Student: The target is the Ig-like V-type domain of the rat polymeric immunoglobulin receptor.

Target sequence: NSRSVVKGVTGGSVAIVCPYNPKESSSLKYWCHWEADENGRCPVLVGTQALVQEGYEGRLALFDQPGSGAYTVILNQLTTQDSGFYWCLTDGDSRWRTTIELQVA

Starting nanobody, numbered sequentially along the chain: EVQLVESGGGLVQPGGSLRLSCAASGFTVSRYYMSWVRQAPGKGLEWIGRILTLGFISYNPSLQSLVTISRDNSKNTLYLQMNSLRAEDTATYYCARSVYGPDEYDYWGQGTTVTVSS

Computed backbone of the complex, before any changes:
């Protein structure tokens, strides 16, 4: 469990590095938006196997090189509404997660 | 109030098929990670599979060829289709909702019992 702050600017892009447990090298990896007031929900925005939330096509992508120890989330065309908390997860092991605080100015 | 109600269990002959249902109320199933889990008599819990909020389905590799998970959002209901059933598939089958991570369950149904006659 770790926490990172990532800063971006409106109209710009960020690259978010999500480390994962090496034992999860072949697992589904995904990035979700934490909803503080919805009983801790974290709906998936993007994952491996080309999963992308409707409305994010073309500006959100996840890149994973199995065995590298981390995957990268690219979010383009930032707005201040992208600011918030996100989790880096793998399927079946929620103990290994990174909290990302995205701050867009 | 969140409720999960499994149904569709019963006695089935070896080689048969059965579809279980999990009717949800008090929340929208497509907004949560949802799992099927089973417990054979005298055994621990065995995870069967999970459907994510985007609809991607992940299965226990040892069961993947025997089961299919689906979701009907208009009925707010999760399904588990089981085929080629064997005596070892005798168990109580539960659906469960997750918050935070996919294996952090906050609500469970009462279970529905499947008995495969030998």
């Amino acid at each position: 469990n770790s926490r990172s702050v990532v800063k971006g600017v409106t109209g710009g892009s960020v690259a978010i590095v999500c480390p994962y447990n090496p034992k999860e090298s072949s697992s589904l990896k995904y990035w979700c938006h934490w909803e503080a007031d919805e009983n801790g929900r974290c709906p998936v925005l993007v994952g491996t196997q080309a999963l992308v939330q409707e409305g994010y096509e073309g500006r959100l992508a996840l890149f994973d090189q199995p065995g590298s120890g981390a995957y990268t989330v690219i979010l383009n065309q930032l707005t201040t509404q992208d600011s918030g908390f996100y989790w880096c997860l793998t399927d079946g092991d929620s103990r290994w997660r990174t909290t990302i605080e995205l701050q867009v100015a | 109030e969140v409720q999960l109600v499994e149904s569709g269990g019963g006695l089935v002959q070896p080689g048969g098929s059965l579809r279980l249902s999990c009717a949800a109320s008090g929340f929208t199933v497509s907004r949560y990670y949802m799992s099927w889990v089973r417990q054979a008599p005298g055994k621990g819990l065995e995870w069967i599979g999970r459907i994510l909020t985007l609809g991607f389905i992940s299965y226990n590799p040892s069961l993947q060829s025997l089961v299919t998970i689906s979701r009907d959002n208009s009925k707010n209901t999760l399904y588990l289709q089981m085929n080629s059933l064997r005596a070892e598939d005798t168990a109580t089958y539960y659906c469960a909702r997750s918050v935070y991570g996919p294996d952090e369950y906050d609500y469970w149904g009462q279970g529905t019992t499947v008995t495969v006659s030998s």

Tutor: All the structures and outcomes here are computed predictions, and none has been checked by experiment.

Student: What does L54W/V99N/P102Y do to the nanobody?

Tutor: It is computed to be strongly unfavorable. In the starting binder, Leu54 of CDR2 rests against target Val44, Leu51, Val52 and Gln53. In CDR3, Val99 touches target Asn39, and Pro102 meets target Asp91 and Ser94. The candidate has no reliably predicted binding arrangement. The larger rings may crowd the interface, but no single replacement can be blamed.

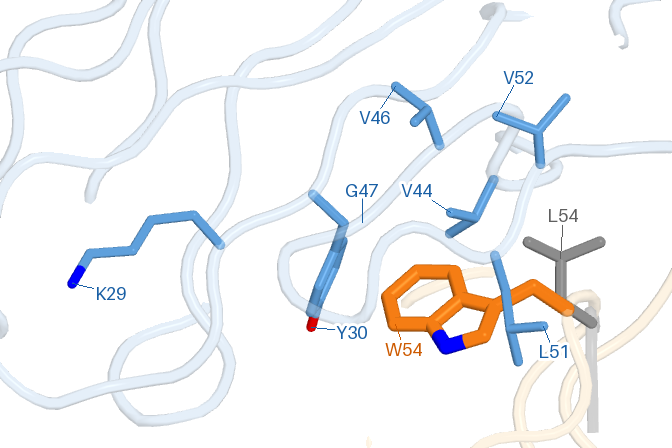
L54W, with the old side chain in gray, the new one in orange and target residues including Val44, Leu51 and Val52 in blue. Each close-up shows one of several predicted models, with close polar atoms joined by dashes; the discussion ignores those that don't recur across predictions.

Student: What about L52Y/L54I/F56S, all in CDR2?

Tutor: This is also computed to be strongly unfavorable. Binder Leu52, Leu54 and Phe56 cover a largely hydrophobic target surface that includes Leu28, Tyr30, Val44 and Leu51. Serine would cover much less of it than phenylalanine, but the candidate cannot be placed with confidence, so the cause stays open.

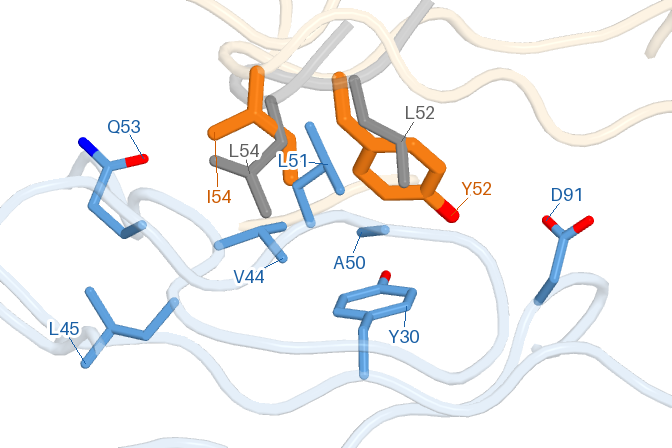
L54I and L52Y beside target Tyr30, Val44, Leu51 and Asp91.

Student: And T53D alone?

Tutor: It is computed to be favorable, and this candidate becomes the parent sequence for the replacements that follow. Like threonine, Asp53 in CDR2 lies against target Pro43 and hydrogen-bonds to the backbone of target Val44. Elsewhere, binder Val99 loses touch with target Asn39. These contacts do not explain the gain.

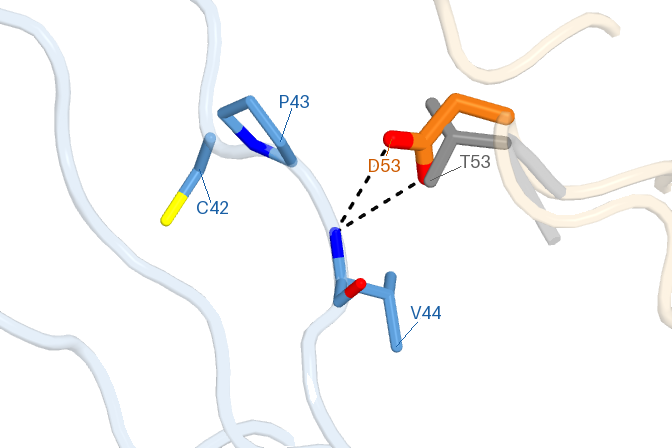
T53D with target Cys42, Pro43 and Val44.

Student: How does Y32D/L52I/L54T compare with that parent sequence?

Tutor: The combination is computed to be highly unfavorable. In the parent, Tyr32 of CDR1 leans on target Arg41, while binder Leu52 meets target Tyr30 and binder Leu54 meets target Val44, Leu51 and Gln53. No dependable complex emerges for the candidate. Losing a ring and introducing beta-branched side chains may spoil the fit, even though aspartate could in principle pair with arginine.

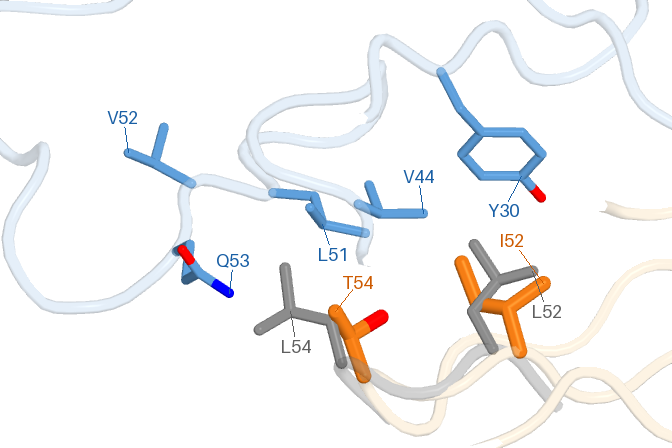
L54T and L52I near target Tyr30, Val44 and Leu51.

Student: What happens with R31Y/Y33W/D103P?

Tutor: It is computed to be strongly unfavorable, with an uncertain binding geometry. The parent's Tyr33 in CDR1 hydrogen-bonds to the backbone of target Cys42, and its Asp103 in CDR3 bonds to target Ser94. Tryptophan and proline lack the hydroxyl and carboxylate of those residues. That might outweigh any relief from removing binder Arg31's positive charge next to target Arg41.

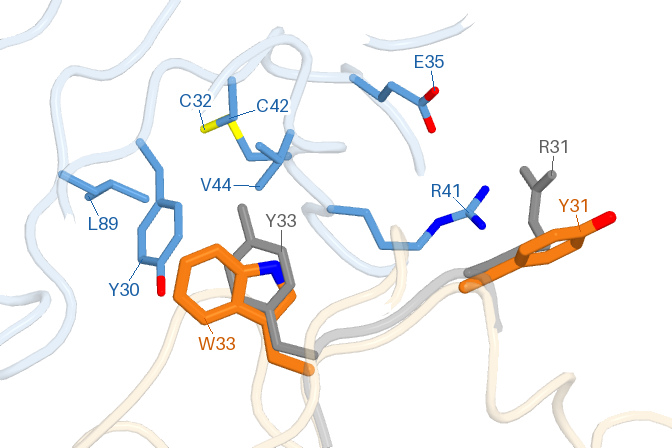
Y33W and R31Y among target Tyr30, Arg41, Cys42 and Val44.

Student: What does Y33F do by itself?

Tutor: That replacement is computed to be unfavorable. Binder Phe33 sits against target Tyr30 and Val44, but without a hydroxyl it loses the hydrogen bond to the target's Cys42 backbone. Binder Asp53 also slips off target Pro43. Since only the hydroxyl is removed, it probably helps anchor CDR1.

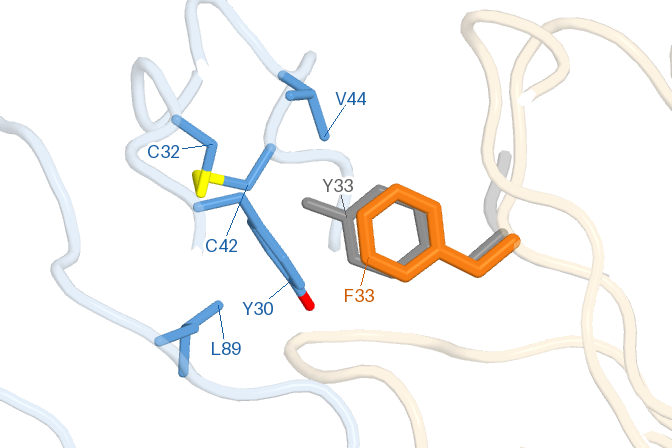
Y33F with target Tyr30, Cys42 and Val44.

Student: What about I57D?

Tutor: It is computed to be strongly unfavorable, and the candidate cannot be positioned reliably. Ile57 in CDR2 has no consistent contact with the target in the parent, so the contacts offer no explanation. Perhaps a charge in place of this hydrophobic side chain disturbs the loop's own shape.

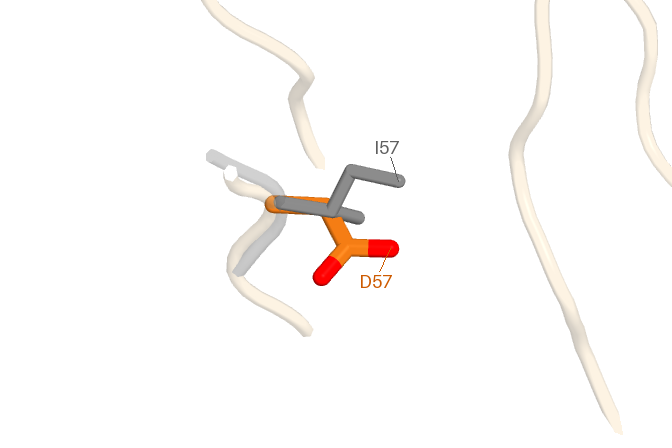
I57D laid onto the parent's pose, with no target residue near enough to draw.

Student: And R50Q?

Tutor: This too is computed to be highly unfavorable. Arg50 in CDR2 forms a salt bridge with Asp91 in a target loop, and neutral glutamine cannot supply that charge pairing. With this replacement alone the predicted complex becomes unreliable, which suggests that the bridge helps hold the binder in place.

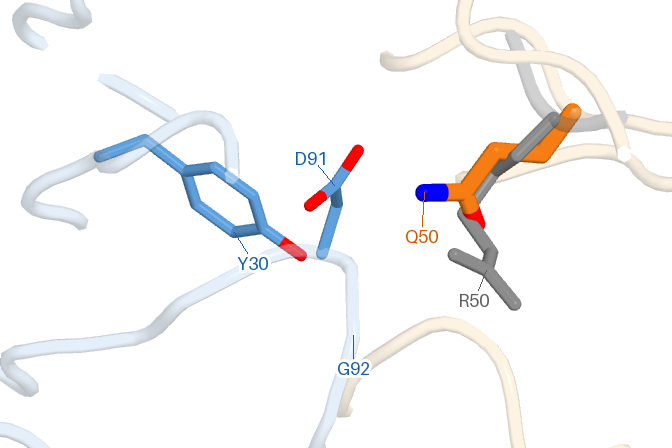
R50Q near target Tyr30, Asp91 and Gly92.

Student: How does R31Y/L54P/D103E fare?

Tutor: It is computed to be strongly unfavorable. It alters the binder's contacts with target Arg41, the Val44 and Leu51 patch, and Ser94, respectively, and leaves no trustworthy arrangement to inspect. Proline could distort CDR2 while giving up leucine's reach, though its effect cannot be separated from the others.

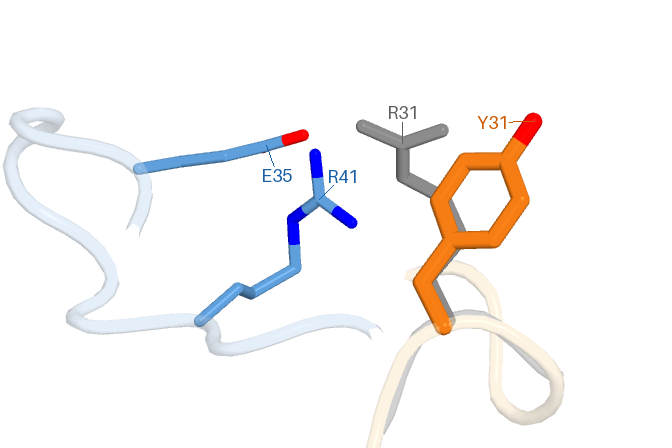
R31Y laid onto the parent's pose, beside target Glu35 and Arg41.

Student: What if the only replacement is L54M?

Tutor: That is computed to be roughly neutral, so the parent sequence keeps Leu54. Methionine still covers target Val44 and Leu51, though no longer Gln53, and binder Tyr100 gains a backbone hydrogen bond to target Arg97. A flexible hydrophobic side chain of similar size seems to serve about as well here.

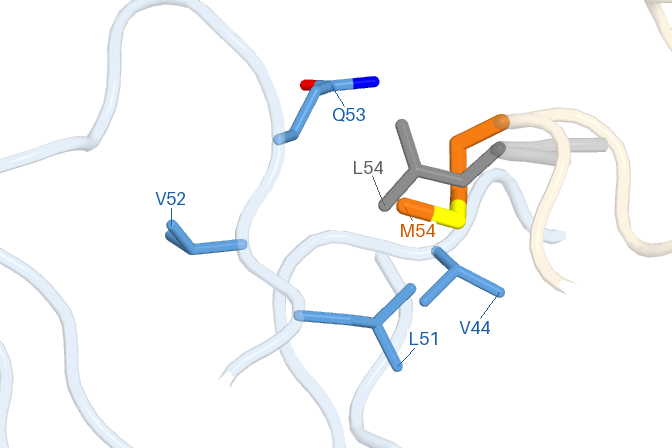
L54M against target Val44, Leu51, Val52 and Gln53.

Student: What does F56Y do?

Tutor: It is computed to be favorable, and Tyr56 joins Asp53 in the parent sequence. Binder Phe56 touches target Leu28 and Leu51. Tyrosine keeps those contacts, extends to target Gly47 and Gln49, and hydrogen-bonds to the backbone of Gly47 and Leu51. Nearby, binder Arg50 gains a bond to the target's Asp91 backbone. The site appears to suit a ring with a polar tip, which can cover the leucines while satisfying main-chain groups.

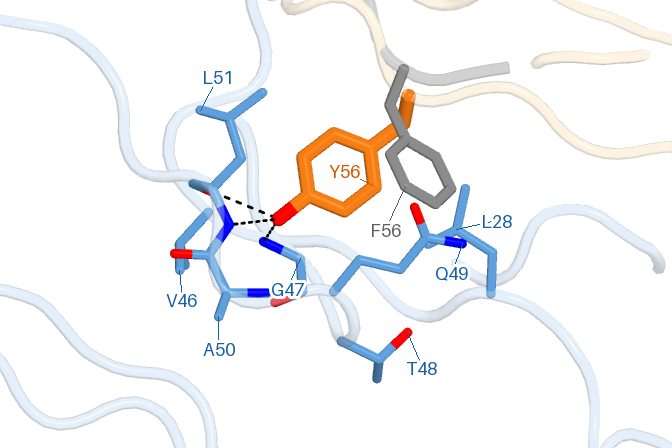
F56Y with target Leu28, Gly47, Gln49 and Leu51.

Student: From there, what about Y33F/Y56F/Y100S?

Tutor: Together they are computed to be strongly unfavorable. Binder Phe33 and Phe56 still lie against the target, but the hydrogen bonds to its backbone at Cys42, Gly47 and Leu51 disappear. In CDR3, Ser100 keeps tyrosine's contact with target Trp87 but loses Gly40. The earlier single replacements favor tyrosine at both 33 and 56, so the missing hydroxyls probably contribute. The share due to Y100S is unknown.

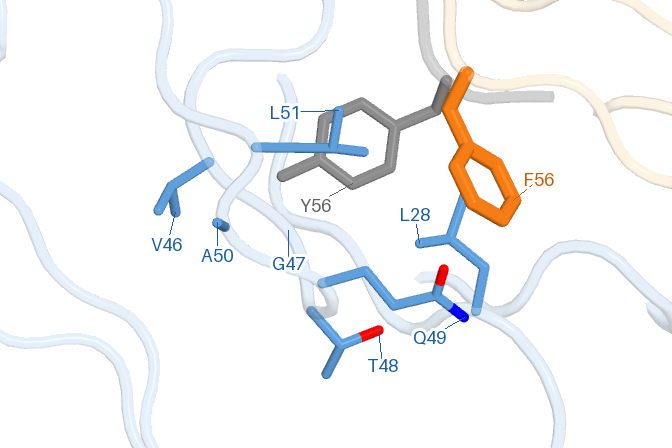
Y56F beside target Leu28, Gly47, Gln49 and Leu51.

Student: And R31D/Y33W/Y56F?

Tutor: This candidate is computed to be highly unfavorable. Binder Asp31 removes the like-charge pairing with target Arg41, but also arginine's salt bridge to target Glu38. Binder Trp33 reaches further, to target Cys32 and Leu89, yet lacks the bond to Cys42. Binder Phe56 retains only its contact with target Leu51. Extra nonpolar contact apparently does not make up for the lost polar interactions.

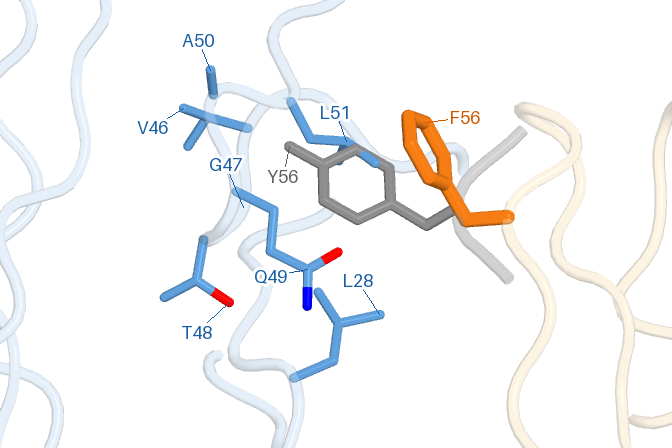
Y56F with target Leu28 and the stretch from Val46 to Leu51.

Student: How about R31D/D53T/Y56F?

Tutor: It is computed to be strongly unfavorable, and no clear binding mode is predicted. The parent's Arg31 pairs with target Glu38, its Asp53 holds target Pro43 and Val44, and its Tyr56 bonds to the target backbone. Reversing both earlier gains plausibly accounts for part of the drop, while the effect of R31D remains unresolved.

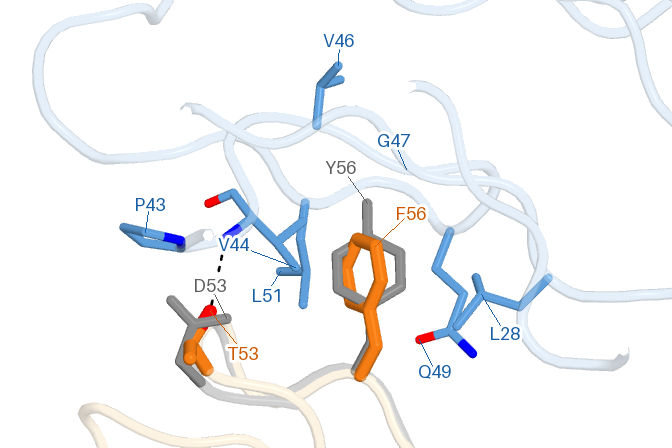
Y56F and D53T near target Leu28, Pro43, Val44 and Leu51.

Student: What does Y56K give?

Tutor: Lysine there is computed to be strongly unfavorable, leaving the binder's placement in doubt. Tyrosine fits among target Leu28, Gly47, Gln49 and Leu51. A flexible, charged chain probably reproduces neither its flat packing surface nor the fixed position of its hydroxyl.

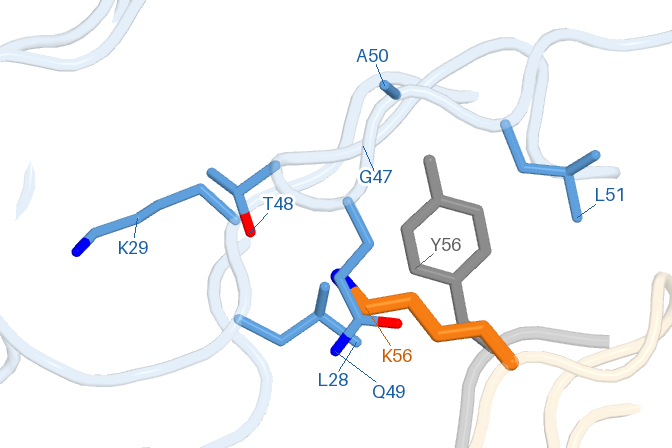
Y56K laid onto the parent's pose, near target Leu28, Lys29, Gly47 and Leu51.

Student: What about L52Y/G101A/P102L?

Tutor: It is computed to be favorable, and all three replacements enter the parent sequence. Binder Tyr52 keeps leucine's contacts with target Leu28, Tyr30 and Val44, and adds packing and a hydrogen bond with Asp91. In CDR3, Leu102 settles against target Asp91 and Ser94, which the parent's proline only grazes, while Ala101 just brushes Ser94.

Elsewhere, binder Tyr32 and the Ile57 backbone gain hydrogen bonds to target Asn39 and Gln49, respectively. The losses include binder Asp103's bond to target Ser94 and binder Glu104's salt bridge to target Arg97. The credit belongs to the set. L52Y also appears in the unfavorable L52Y/L54I/F56S, so any benefit from it seems to depend on the residues around it.

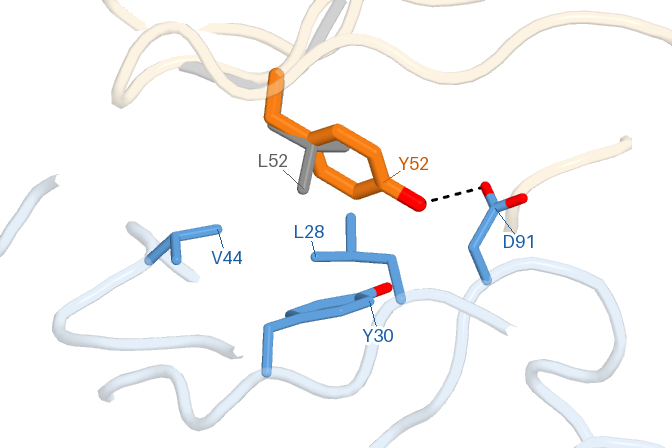
L52Y with target Leu28, Tyr30, Val44 and Asp91.

Student: What happens with Y52K?

Tutor: It is computed to be highly unfavorable. Lysine might seem a natural partner for target Asp91, but no convincing complex is predicted. It removes the ring that lies against target Leu28, Tyr30 and Val44, and adds a positive charge where binder Arg50 already pairs with the aspartate. Either could be costly.

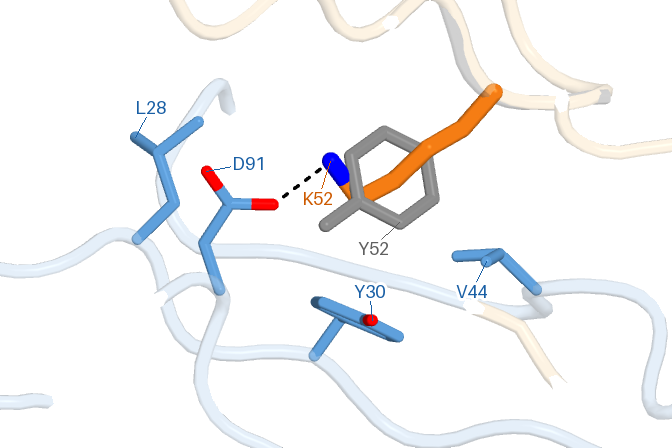
Y52K beside target Leu28, Tyr30, Val44 and Asp91.

Student: And Y56V?

Tutor: Valine is computed to be strongly unfavorable. The parent's Tyr56 spans target Leu28, Val44, Val46, Gly47, Gln49 and Leu51, whereas Val56 reaches only Leu51 and loses the backbone hydrogen bonds. Binder Tyr52, Asp53 and Leu54 also shed contacts, and a new salt bridge from binder Asp103 to target Arg95 does not compensate. Being hydrophobic appears insufficient at this position.

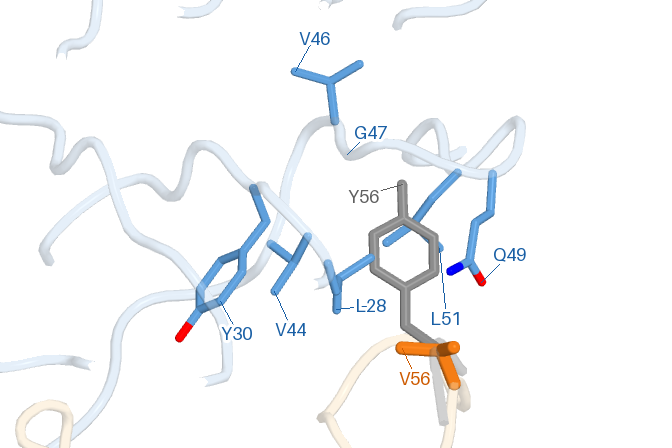
Y56V among target Leu28, Val46, Gly47 and Leu51.

Student: How does Y56T do?

Tutor: It is likewise computed to be strongly unfavorable, with no settled position on the target. Threonine has a hydroxyl, but is probably too short to carry it to the backbone of target Gly47 and Leu51, or to fill the space that tyrosine's ring occupies.

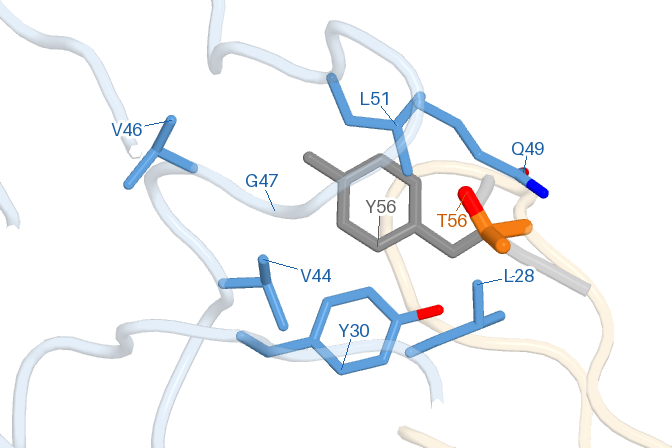
Y56T near target Leu28, Gly47, Gln49 and Leu51.

Student: Which design comes out best overall?

Tutor: The one carrying L52Y/T53D/F56Y/G101A/P102L. It is computed to be far more favorable than the starting nanobody, and its interface is predicted with confidence.

Its sequence is: EVQLVESGGGLVQPGGSLRLSCAASGFTVSRYYMSWVRQAPGKGLEWIGRIYDLGYISYNPSLQSLVTISRDNSKNTLYLQMNSLRAEDTATYYCARSVYALDEYDYWGQGTTVTVSS

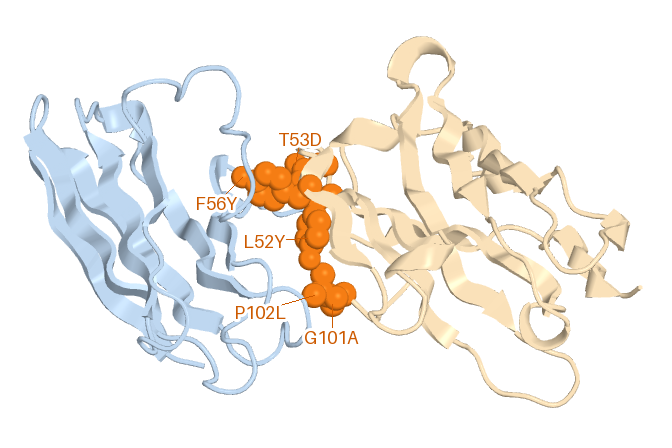
The whole final complex, with the target in pale blue, the binder in pale orange and the side chains that differ from the start as orange spheres.

Student: So what does this target want from a binder?

Tutor: The predictions favor an interface centered on CDR2 that combines hydrophobic packing with well-placed hydrogen bonds. Tyrosine is preferred at binder position 56, where it bonds to the backbone of target Gly47 and Leu51, and at position 33 in CDR1, where it bonds to that of target Cys42. Position 50 calls for arginine opposite target Asp91. Aspartate is favored over threonine at 53, and either leucine or methionine at 54 covers target Val44 and Leu51. Binder Tyr52, Ala101 and Leu102 are favored as a group around target Asp91 and Ser94.

They disfavor removing the hydroxyl at binder position 33 or 56, shortening 56, placing lysine at 52 or 56, swapping Arg50 for glutamine, or putting aspartate at 57, even though that side chain makes no steady contact with the target.